The target is an MT-A70 family methyltransferase from Rhodospirillales.

Target sequence: MTLAPAVDLFGQPLPAAPVPRRKRPLAPPPPRVPGGYGCLLLDLPWQFALRSEEGEEKAPQAHYDCWTTEELATVWKEHLGIDWLTAPDCGAVFWATFPMLPDALEVIEAWGFAYSTGGSWFKQTKHGKAAFGPGYRLRTAAEPFLVATRGNPPLKARNVRNAIAAATRGHSRKPDQIYAVCEALFEGPYLEICARQAAPGWDAWGDEVGLFEWEE

Starting minibinder: GEIDLTPEEEEAMFRLLALSIMNLAAARGRSLDASEQQDVTNEALEMYMEGKTIAEIKAWVEKFLDEYFQ

Here is the predicted structure of the unmutated complex.
């Protein structure tokens, strides 16, 4: 009888069965501001799913640092205190991927926001060509961002376009143009959830604040 | 590039790289979120098509993960 496991491209054994997920503790909740935040910007850490050619999910290893849609909709909402964190009239901009779009909309609804509209980041390589990303039917060269509201935040501008063209910078870093979009759409105070830099005029929450230095 | 792949071969290589990168992260007790997994896998595929060996790509991914997770 042979007990050699299947191996991946790097020669590593594959798990025979799914392993339980393990999560790092969330950072302490963000500080509350008087009246609540008027605008949130979010890039939530969804788990990555890999599908077979038959459409079956193949995720044979543990997902230690990533969260399911239900956890993001419930555990994160409670931990962050979304209902108390936000002003009664509040905008939010959620980064997503096209395959996870239904899940992103589920979280938006669970957090008490109403989806309004969305835009897209046209991802470019460092050489100016369209990025090459995952996808069964289409290879991804764009990432959506979704705009949602609670209450009736005032409309600040009517000339904001729904497209950003920018090069990727590695480490899943989002283009800094998104801050200007948020500021054009919604009044502050501003909070970035899962922030990896300290953008001027924005409060930041996440385990990786300071991973990137603000440029310019 | 140095390696020409059909669209089907690119898809297959992308999936093999994605799985292998996920396993390296799991061996460190960690995982990448969907966005970061996509970006790292895409970079690895570009390295492969430029002619890097699997061993060279693995070494690059390991260095990236070590820096990213600490």
């Amino acid at each position: 009888m042979t007990l050699a496991p299947a191996v991946d491209l790097f020669g590593q054994p594959l798990p025979a069965a799914p392993v339980p997920r393990r999560k790092r503790p969330l950072a302490p909740p963000p500080p509350r501001v008087p009246g609540g935040y008027g605008c949130l910007l979010l890039d939530l850490p969804w788990q990555f799913a890999l599908r077979s050619e038959e459409g079956e999910e193949k995720a044979p290893q543990a997902h230690y640092d990533c969260w399911t849609t239900e956890e993001l909709a419930t555990v994160w909402k409670e931990h962050l205190g979304i209902d108390w964190l936000t002003a009664p009239d509040c905008g939010a901009v959620f980064w997503a991927t096209f395959p996870m779009l239904p899940d992103a909309l589920e979280v938006i609804e669970a957090w008490g926001f109403a989806y309004s509209t969305g835009g897209s980041w046209f991802k470019q390589t460092k050489h100016g060509k369209a990025a090459f990303g995952p996808g069964y039917r289409l290879r991804t060269a764009a990432e959506p961002f979704l705009v949602a509201t609670r209450g009736n935040p005032p409309l600040k501008a009517r000339n904001v376009r729904n497209a950003i063209a920018a090069a990727t910078r590695g480490h899943s870093r989002k283009p800094d143009q998104i801050y200007a979009v948020c500021e054009a759409l919604f009044e502050g105070p501003y909070l970035e959830i899962c922030a990896r830099q300290a953008a001027p005029g924005w409060d930041a929450w996440g385990d990786e604040v300071g991973l990137f230095e603000w440029e310019e | 590039g140095e390696i020409d792949l059909t669209p089907e071969e690119e898809e297959a290589m992308f999936r093999l790289l994605a799985l292998s990168i996920m396993n390296l992260a799991a061996a460190r007790g960690r995982s990448l979120d969907a966005s970061e997994q996509q970006d790292v896998t895409n970079e690895a595929l570009e390295m492969y098509m430029e002619g890097k060996t699997i061993a060279e790509i693995k070494a690059w991914v390991e260095k990236f993960l070590d820096e990213y997770f600490q």

All structures and binding outcomes here are computed, not measured.

The first variant gives the binder leucine in place of Phe14, threonine in place of Leu24, valine in place of Arg30 and histidine in place of Ser35. The original residues respectively touch target Pro134, cover Phe10 and Gln12, form a salt bridge with Asp65, and hydrogen-bond to Ser172 and Lys174. Through these mutations, predicted affinity falls. No reliable binding geometry emerges to show why, and the starting design remains the running best.

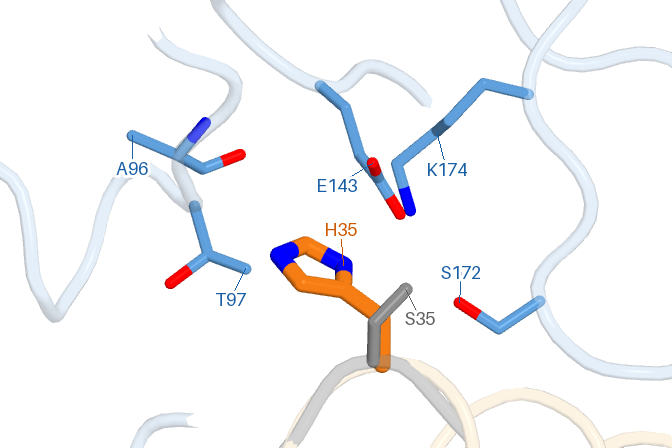
Histidine (orange) in place of Ser35 (gray), overlaid on the earlier pose, with target residues including Ser172 and Lys174 in blue. Dashes in these pictures mark polar contacts in a single prediction; some don't hold up in repeat predictions, and the text doesn't count them.

Next come aspartate in place of Ile21, methionine in place of Arg30, glycine in place of Ala34 and valine in place of Ile57. Both isoleucines contact target Phe10, Arg30 pairs with target Asp65, and Ala34 meets target Trp46 and Phe48. Predicted affinity afterward: greatly reduced. The binder cannot be placed with confidence; a charge beside an aromatic ring and a helix-loosening glycine are plausible causes.

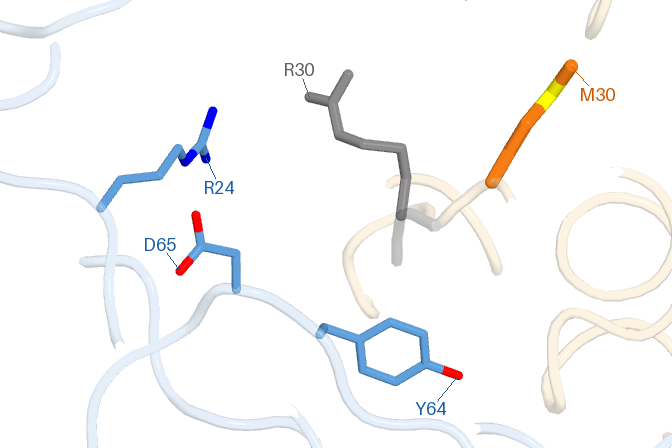
Methionine in place of Arg30, with target Arg24, Tyr64 and Asp65.

Consider lysine in place of Leu16, which touches target Leu9, and leucine in place of Glu36, which contacts target His171, hydrogen-bonds to Ser172 and pairs with Arg196. From what the model says, these likely enhance binding. Lys16 still meets Leu9. Leu36 gives up the polar bonds but stays against His171 and Ser172, suggesting that nonpolar packing suffices there, and binder Asn42 gains target Pro134. Both mutations enter the running best.

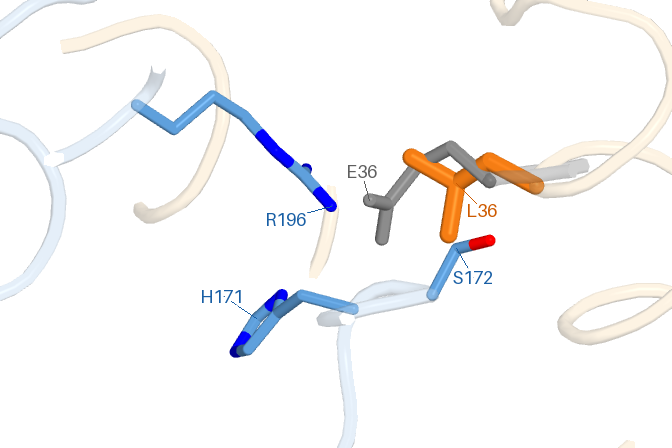
Leucine in place of Glu36, with target His171, Ser172 and Arg196.

Now take methionine in place of Lys16, tyrosine in place of Arg30, methionine in place of Ser31 and tryptophan in place of Asn42. Lys16 and Asn42 touch target Leu9 and Pro134, while the two loop residues hold target Asp65. Assuming the binder acquires these, the complex is expected to be far less stable. Its geometry is uncertain, perhaps because the loop loses its polar side-chain bonds.

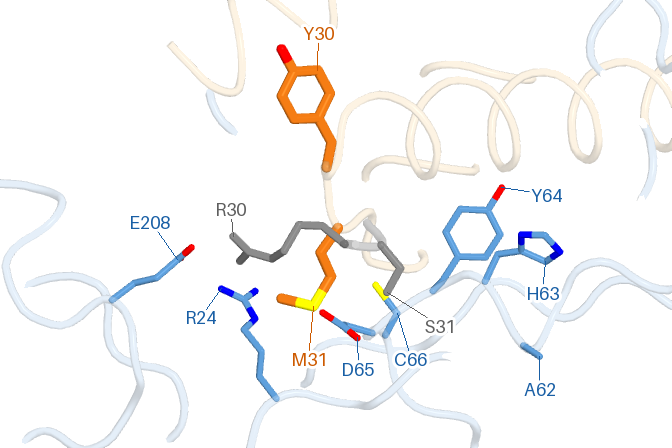
Methionine in place of Ser31 and tyrosine in place of Arg30, with target Arg24, His63, Tyr64 and Asp65.

Another variant has aspartate in place of Glu10, glutamine in place of Tyr68 and valine in place of Phe69. Glu10 pairs with target Arg139, Tyr68 hydrogen-bonds to target Arg196 and Glu208, and Phe69 grazes target Asp65. So altered, the binder is predicted to bind much less readily. The shorter side chains may lack reach, but there is no dependable structure to check.

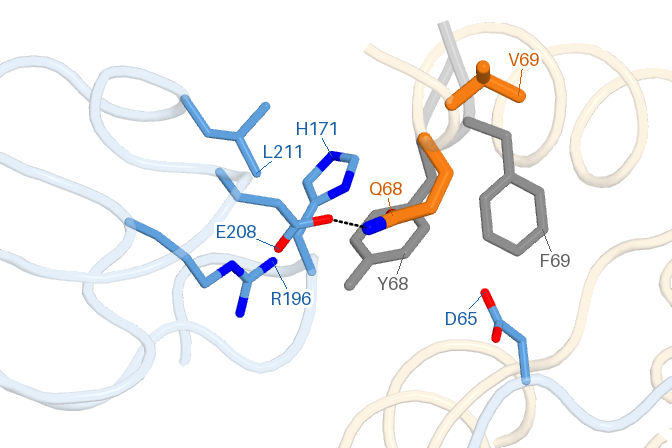
Glutamine in place of Tyr68 and valine in place of Phe69, with target Asp65, His171, Arg196 and Glu208.

Let's talk about arginine in place of Glu11, methionine in place of Gln37 and isoleucine in place of Phe69, positions beside target Tyr136, Phe48 and Asp65 respectively. They hurt predicted binding. Arg11 and Met37 keep their partners, while Ile69 has no lasting one. Binder Arg30 and Ser31 lose some of their hold on Asp65, which may explain the decline.

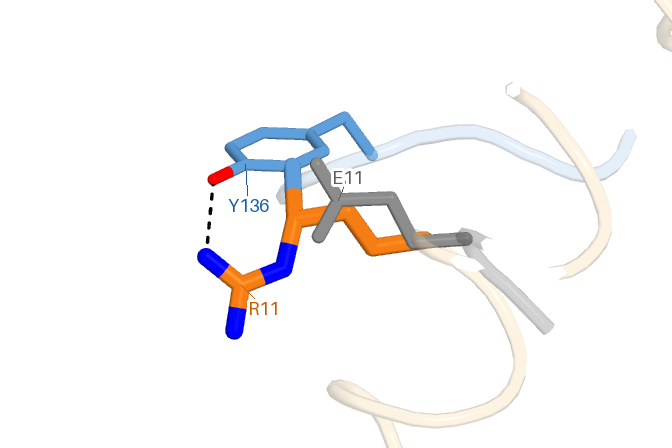
Arginine in place of Glu11, with target Tyr136.

The binder next receives histidine in place of Leu36, which rests against target His171 and Ser172, and lysine in place of Asp39, which lies near the like-charged target Glu143. Through this pair, computed affinity falls steeply. Yet His36 hydrogen-bonds to target His171 and Arg196, and Lys39 touches target Gly170. These contacts do not explain the loss.

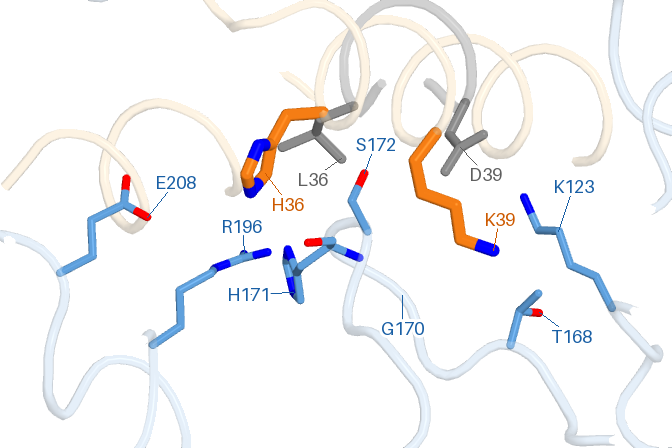
Histidine in place of Leu36 and lysine in place of Asp39, with target Lys123, Gly170, His171 and Arg196.

Take alanine in place of Ser20, glutamate in place of Gln38, lysine in place of Met49 and lysine in place of Tyr68. Ser20 hydrogen-bonds to the target Leu9 backbone, Gln38 grazes target Phe48, Met49 has no regular partner, and Tyr68 bonds to target Arg196 and Glu208. Predicted affinity afterward: greatly improved.

Ala20 sits against target Asp8 and Phe10, its backbone bonding to Gln12. Glu38 lies against target Phe48 and Pro134, and Lys68 forms a salt bridge with Glu208. These contacts, with alanine's preference for helices, may outweigh placing Lys49 and Lys68 near target Arg139 and Arg196. All four mutations carry forward.

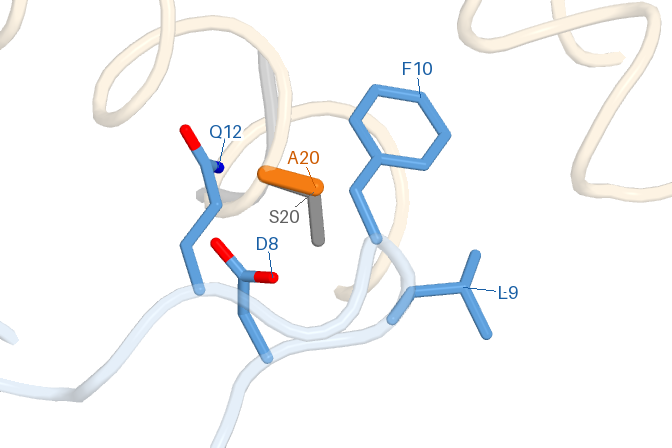
Alanine in place of Ser20, with target Asp8, Leu9, Phe10 and Gln12.

Next are lysine in place of Arg15, which touches target Leu50 and Ser52, and tyrosine in place of Lys68, the partner of target Glu208. If the binder acquires both, the modelled complex is far less stable. Lys15 keeps Leu50 and bonds to the target Arg51 backbone, while Tyr68 trades the salt bridge for hydrogen bonds. That trade may matter, as may packing lost elsewhere against target Tyr136 and Phe48.

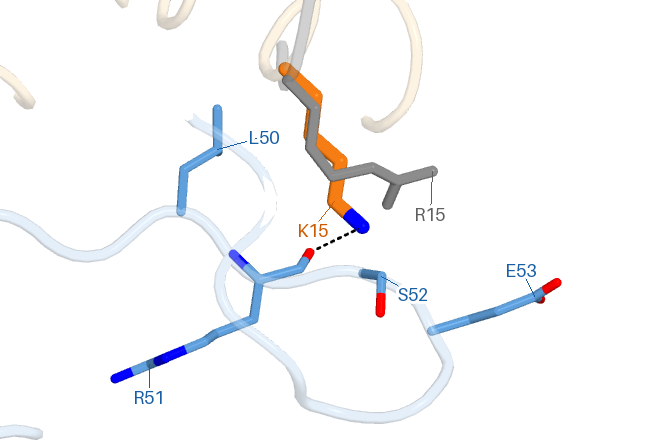
Lysine in place of Arg15, with target Leu50, Arg51 and Ser52.

Consider glutamine in place of Arg30, serine in place of Asp39, and tryptophan in place of both Ile54 and Lys58. Arg30 holds target Asp65, Asp39 bonds to target Ser172, and the other two contact target Phe10. Thus changed, the binder is expected to bind far less readily. It adopts a different pose, with Gln30 and Ser39 disengaged, Trp54 against target Pro28, Pro29 and His79, and Trp58 against target Pro31. The large rings may not fit around Phe10.

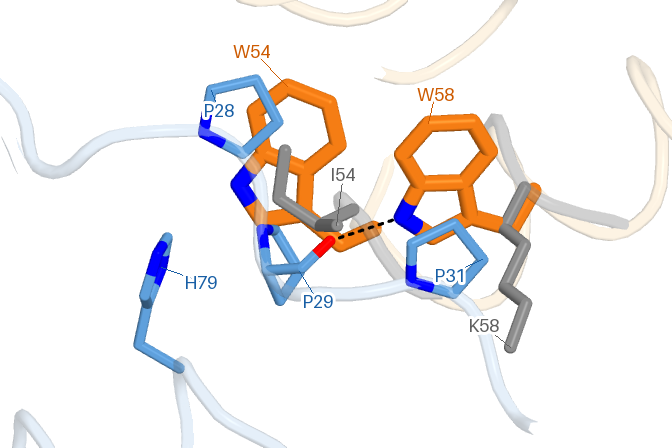
Tryptophan in place of Ile54 and Lys58, with target Pro28, Pro29, Pro31 and His79 and the old binder overlaid on the new pose.

Let's turn to glutamine in place of Glu10 and isoleucine in place of Arg30, whose salt bridges reach target Arg139 and Asp65. The pair badly hurts predicted binding. No convincing arrangement is found, plausibly because neutral side chains can preserve neither bridge.

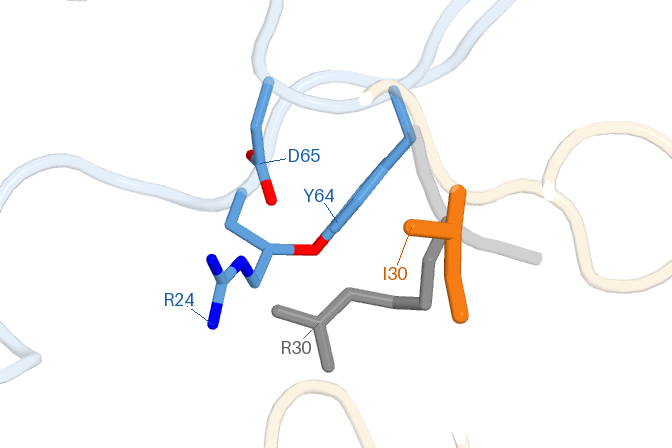
Isoleucine in place of Arg30, with target Arg24, Tyr64 and Asp65.

Now come arginine in place of Met22, glutamate in place of Leu36, glutamine in place of Glu38 and methionine in place of Lys49. Met22 and Glu38 share target Phe48, Leu36 touches target His171 and Ser172, and Lys49 lies near target Arg139. Through these mutations, predicted affinity drops sharply. Arg22 and Glu36 form salt bridges with target Glu57 and Arg196, but positions 22 and 38 leave Phe48, and binder Glu10 loses Arg139. The new bridges apparently cannot repay those losses.

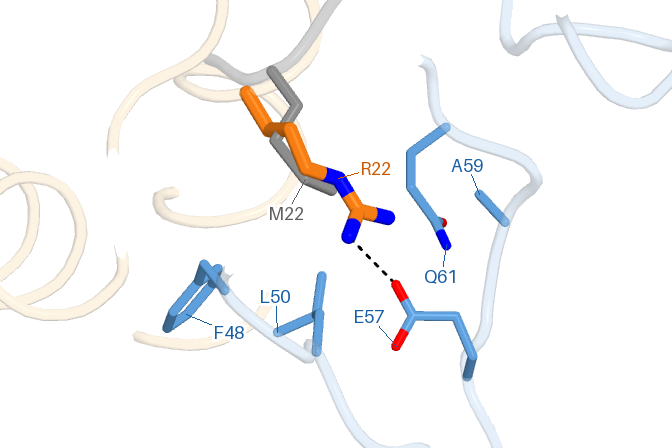
Arginine in place of Met22, with target Phe48, Leu50, Glu57 and Gln61.

Take tyrosine in place of Asn23, which hydrogen-bonds to target Asp8, and proline in place of Arg30, the partner of target Asp65. Computed affinity afterward: greatly reduced. The binder's position is unresolved, but tyrosine may be too bulky, and proline removes a charge while constraining the loop.

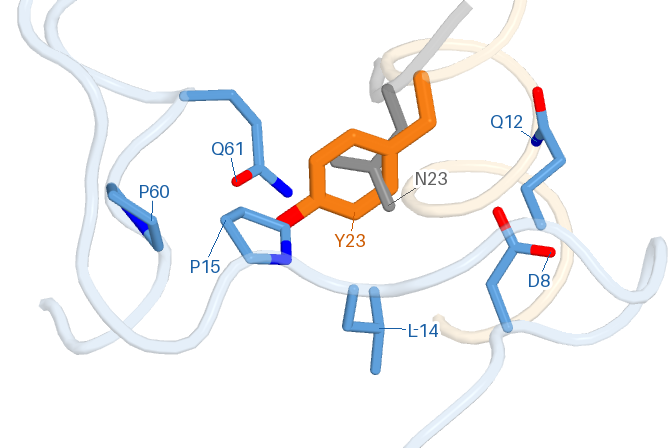
Tyrosine in place of Asn23, with target Asp8, Gln12 and Pro60.

Another variant carries glutamine in place of Ala27, asparagine in place of Asp33, valine in place of Leu36 and aspartate in place of Glu62. Asp33 touches target Pro45 and Leu36 touches target His171 and Ser172; the others lack stable contacts. Assuming these mutations, the complex is predicted to be much less stable. Gln27 bonds to target Gln12 and Asn33 keeps Pro45, but Val36 only brushes Ser172. Valine may be too short, though binder Lys58 also loses its bond to target Phe10.

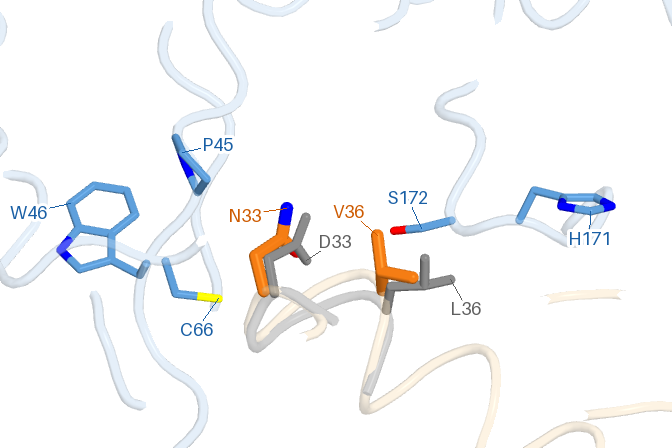
Asparagine in place of Asp33 and valine in place of Leu36, with target Pro45, His171 and Ser172.

Next are glutamate in place of Leu24, which covers target Phe10 and Gln12, and glycine in place of Ser31, which bonds to the backbone of target Tyr64 and Asp65. Carrying both, the modelled binder binds far less readily. Glu24 hardly reaches its partners, Gly31 keeps only its backbone bond to Asp65, and binder Leu17 loses Phe10. Poorer nonpolar packing and the missing hydroxyl may both contribute.

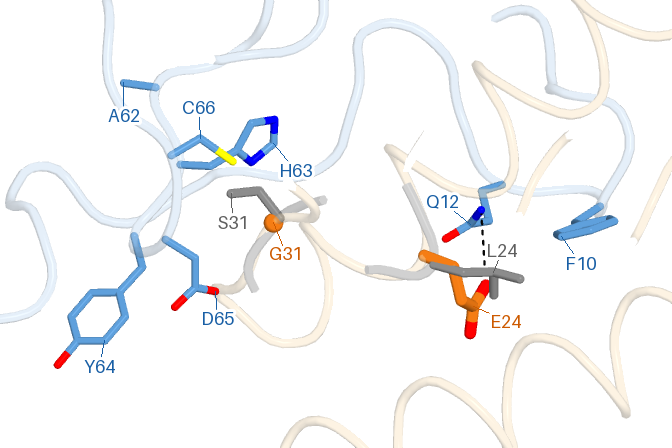
Glycine in place of Ser31 and glutamate in place of Leu24, with target Phe10, Gln12, Tyr64 and Asp65.

Let's talk about glutamate in place of Arg15, serine in place of Ala34 and aspartate in place of Asn42. The old residues touch target Leu50 and Ser52, Trp46 and Phe48, and Gly133 and Pro134 respectively. The set helps predicted binding. Glu15 hydrogen-bonds to target Ser52 and the Arg51 backbone, Ser34 keeps alanine's contacts, and Asp42 forms a salt bridge with target Arg139. Binder Glu11 also pairs with Arg51, so better charge matching is a likely reason. All three mutations are kept.

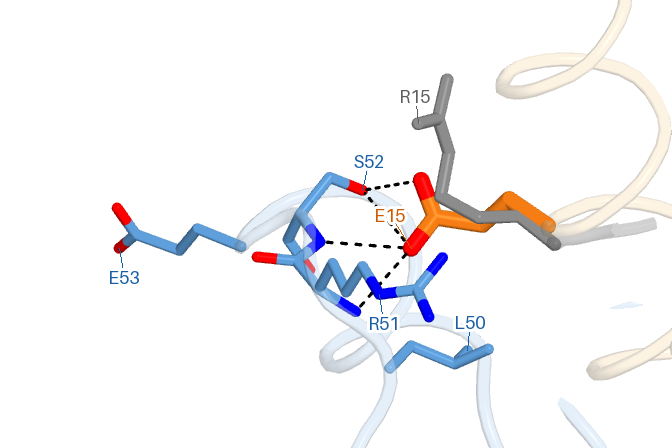
Glutamate in place of Arg15, with target Leu50, Arg51 and Ser52.

That variant is the best overall, predicted to bind far better than the start: GEIDLTPEEEEAMFEKLALAIMNLAAARGRSLDSSLQEDVTDEALEMYKEGKTIAEIKAWVEKFLDEKFQ

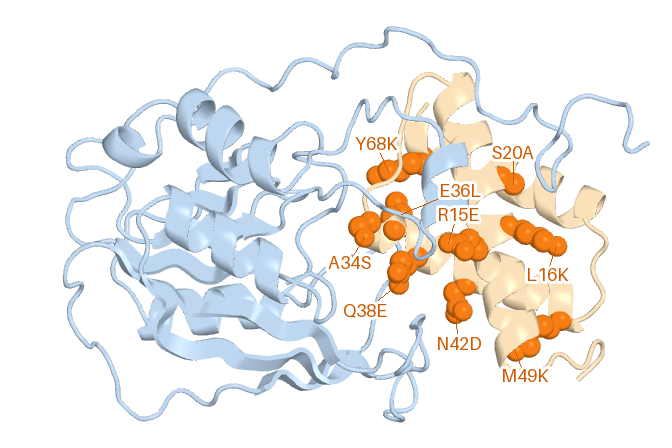
The final complex, with the target pale blue, the binder pale orange and side chains that differ from the start as orange spheres.

The predictions favor nonpolar side chains around two target rings. Binder Leu17, Ala20, Ile21, Leu24, Ile54, Ile57 and Val61 surround target Phe10, while binder Ala18 and Met22, helped by Gln37 and Glu38, cover target Phe48. Against target His171, they favor leucine at binder position 36.

Among polar contacts, they favor binder Arg30 and Ser31 at target Asp65; every variant replacing Arg30 loses or changes its predicted pose. They also favor binder Asn23 at target Asp8, binder Lys68 at target Glu208, and acidic residues at binder positions 11, 15, 38 and 42 facing target Arg51, Ser52 and Arg139.

They disfavor new charges or tryptophans around target Phe10, glycine at binder positions 31 and 34, and salt bridges gained at the cost of packing against target Phe48. Because every variant combines mutations, each single-position preference remains an inference.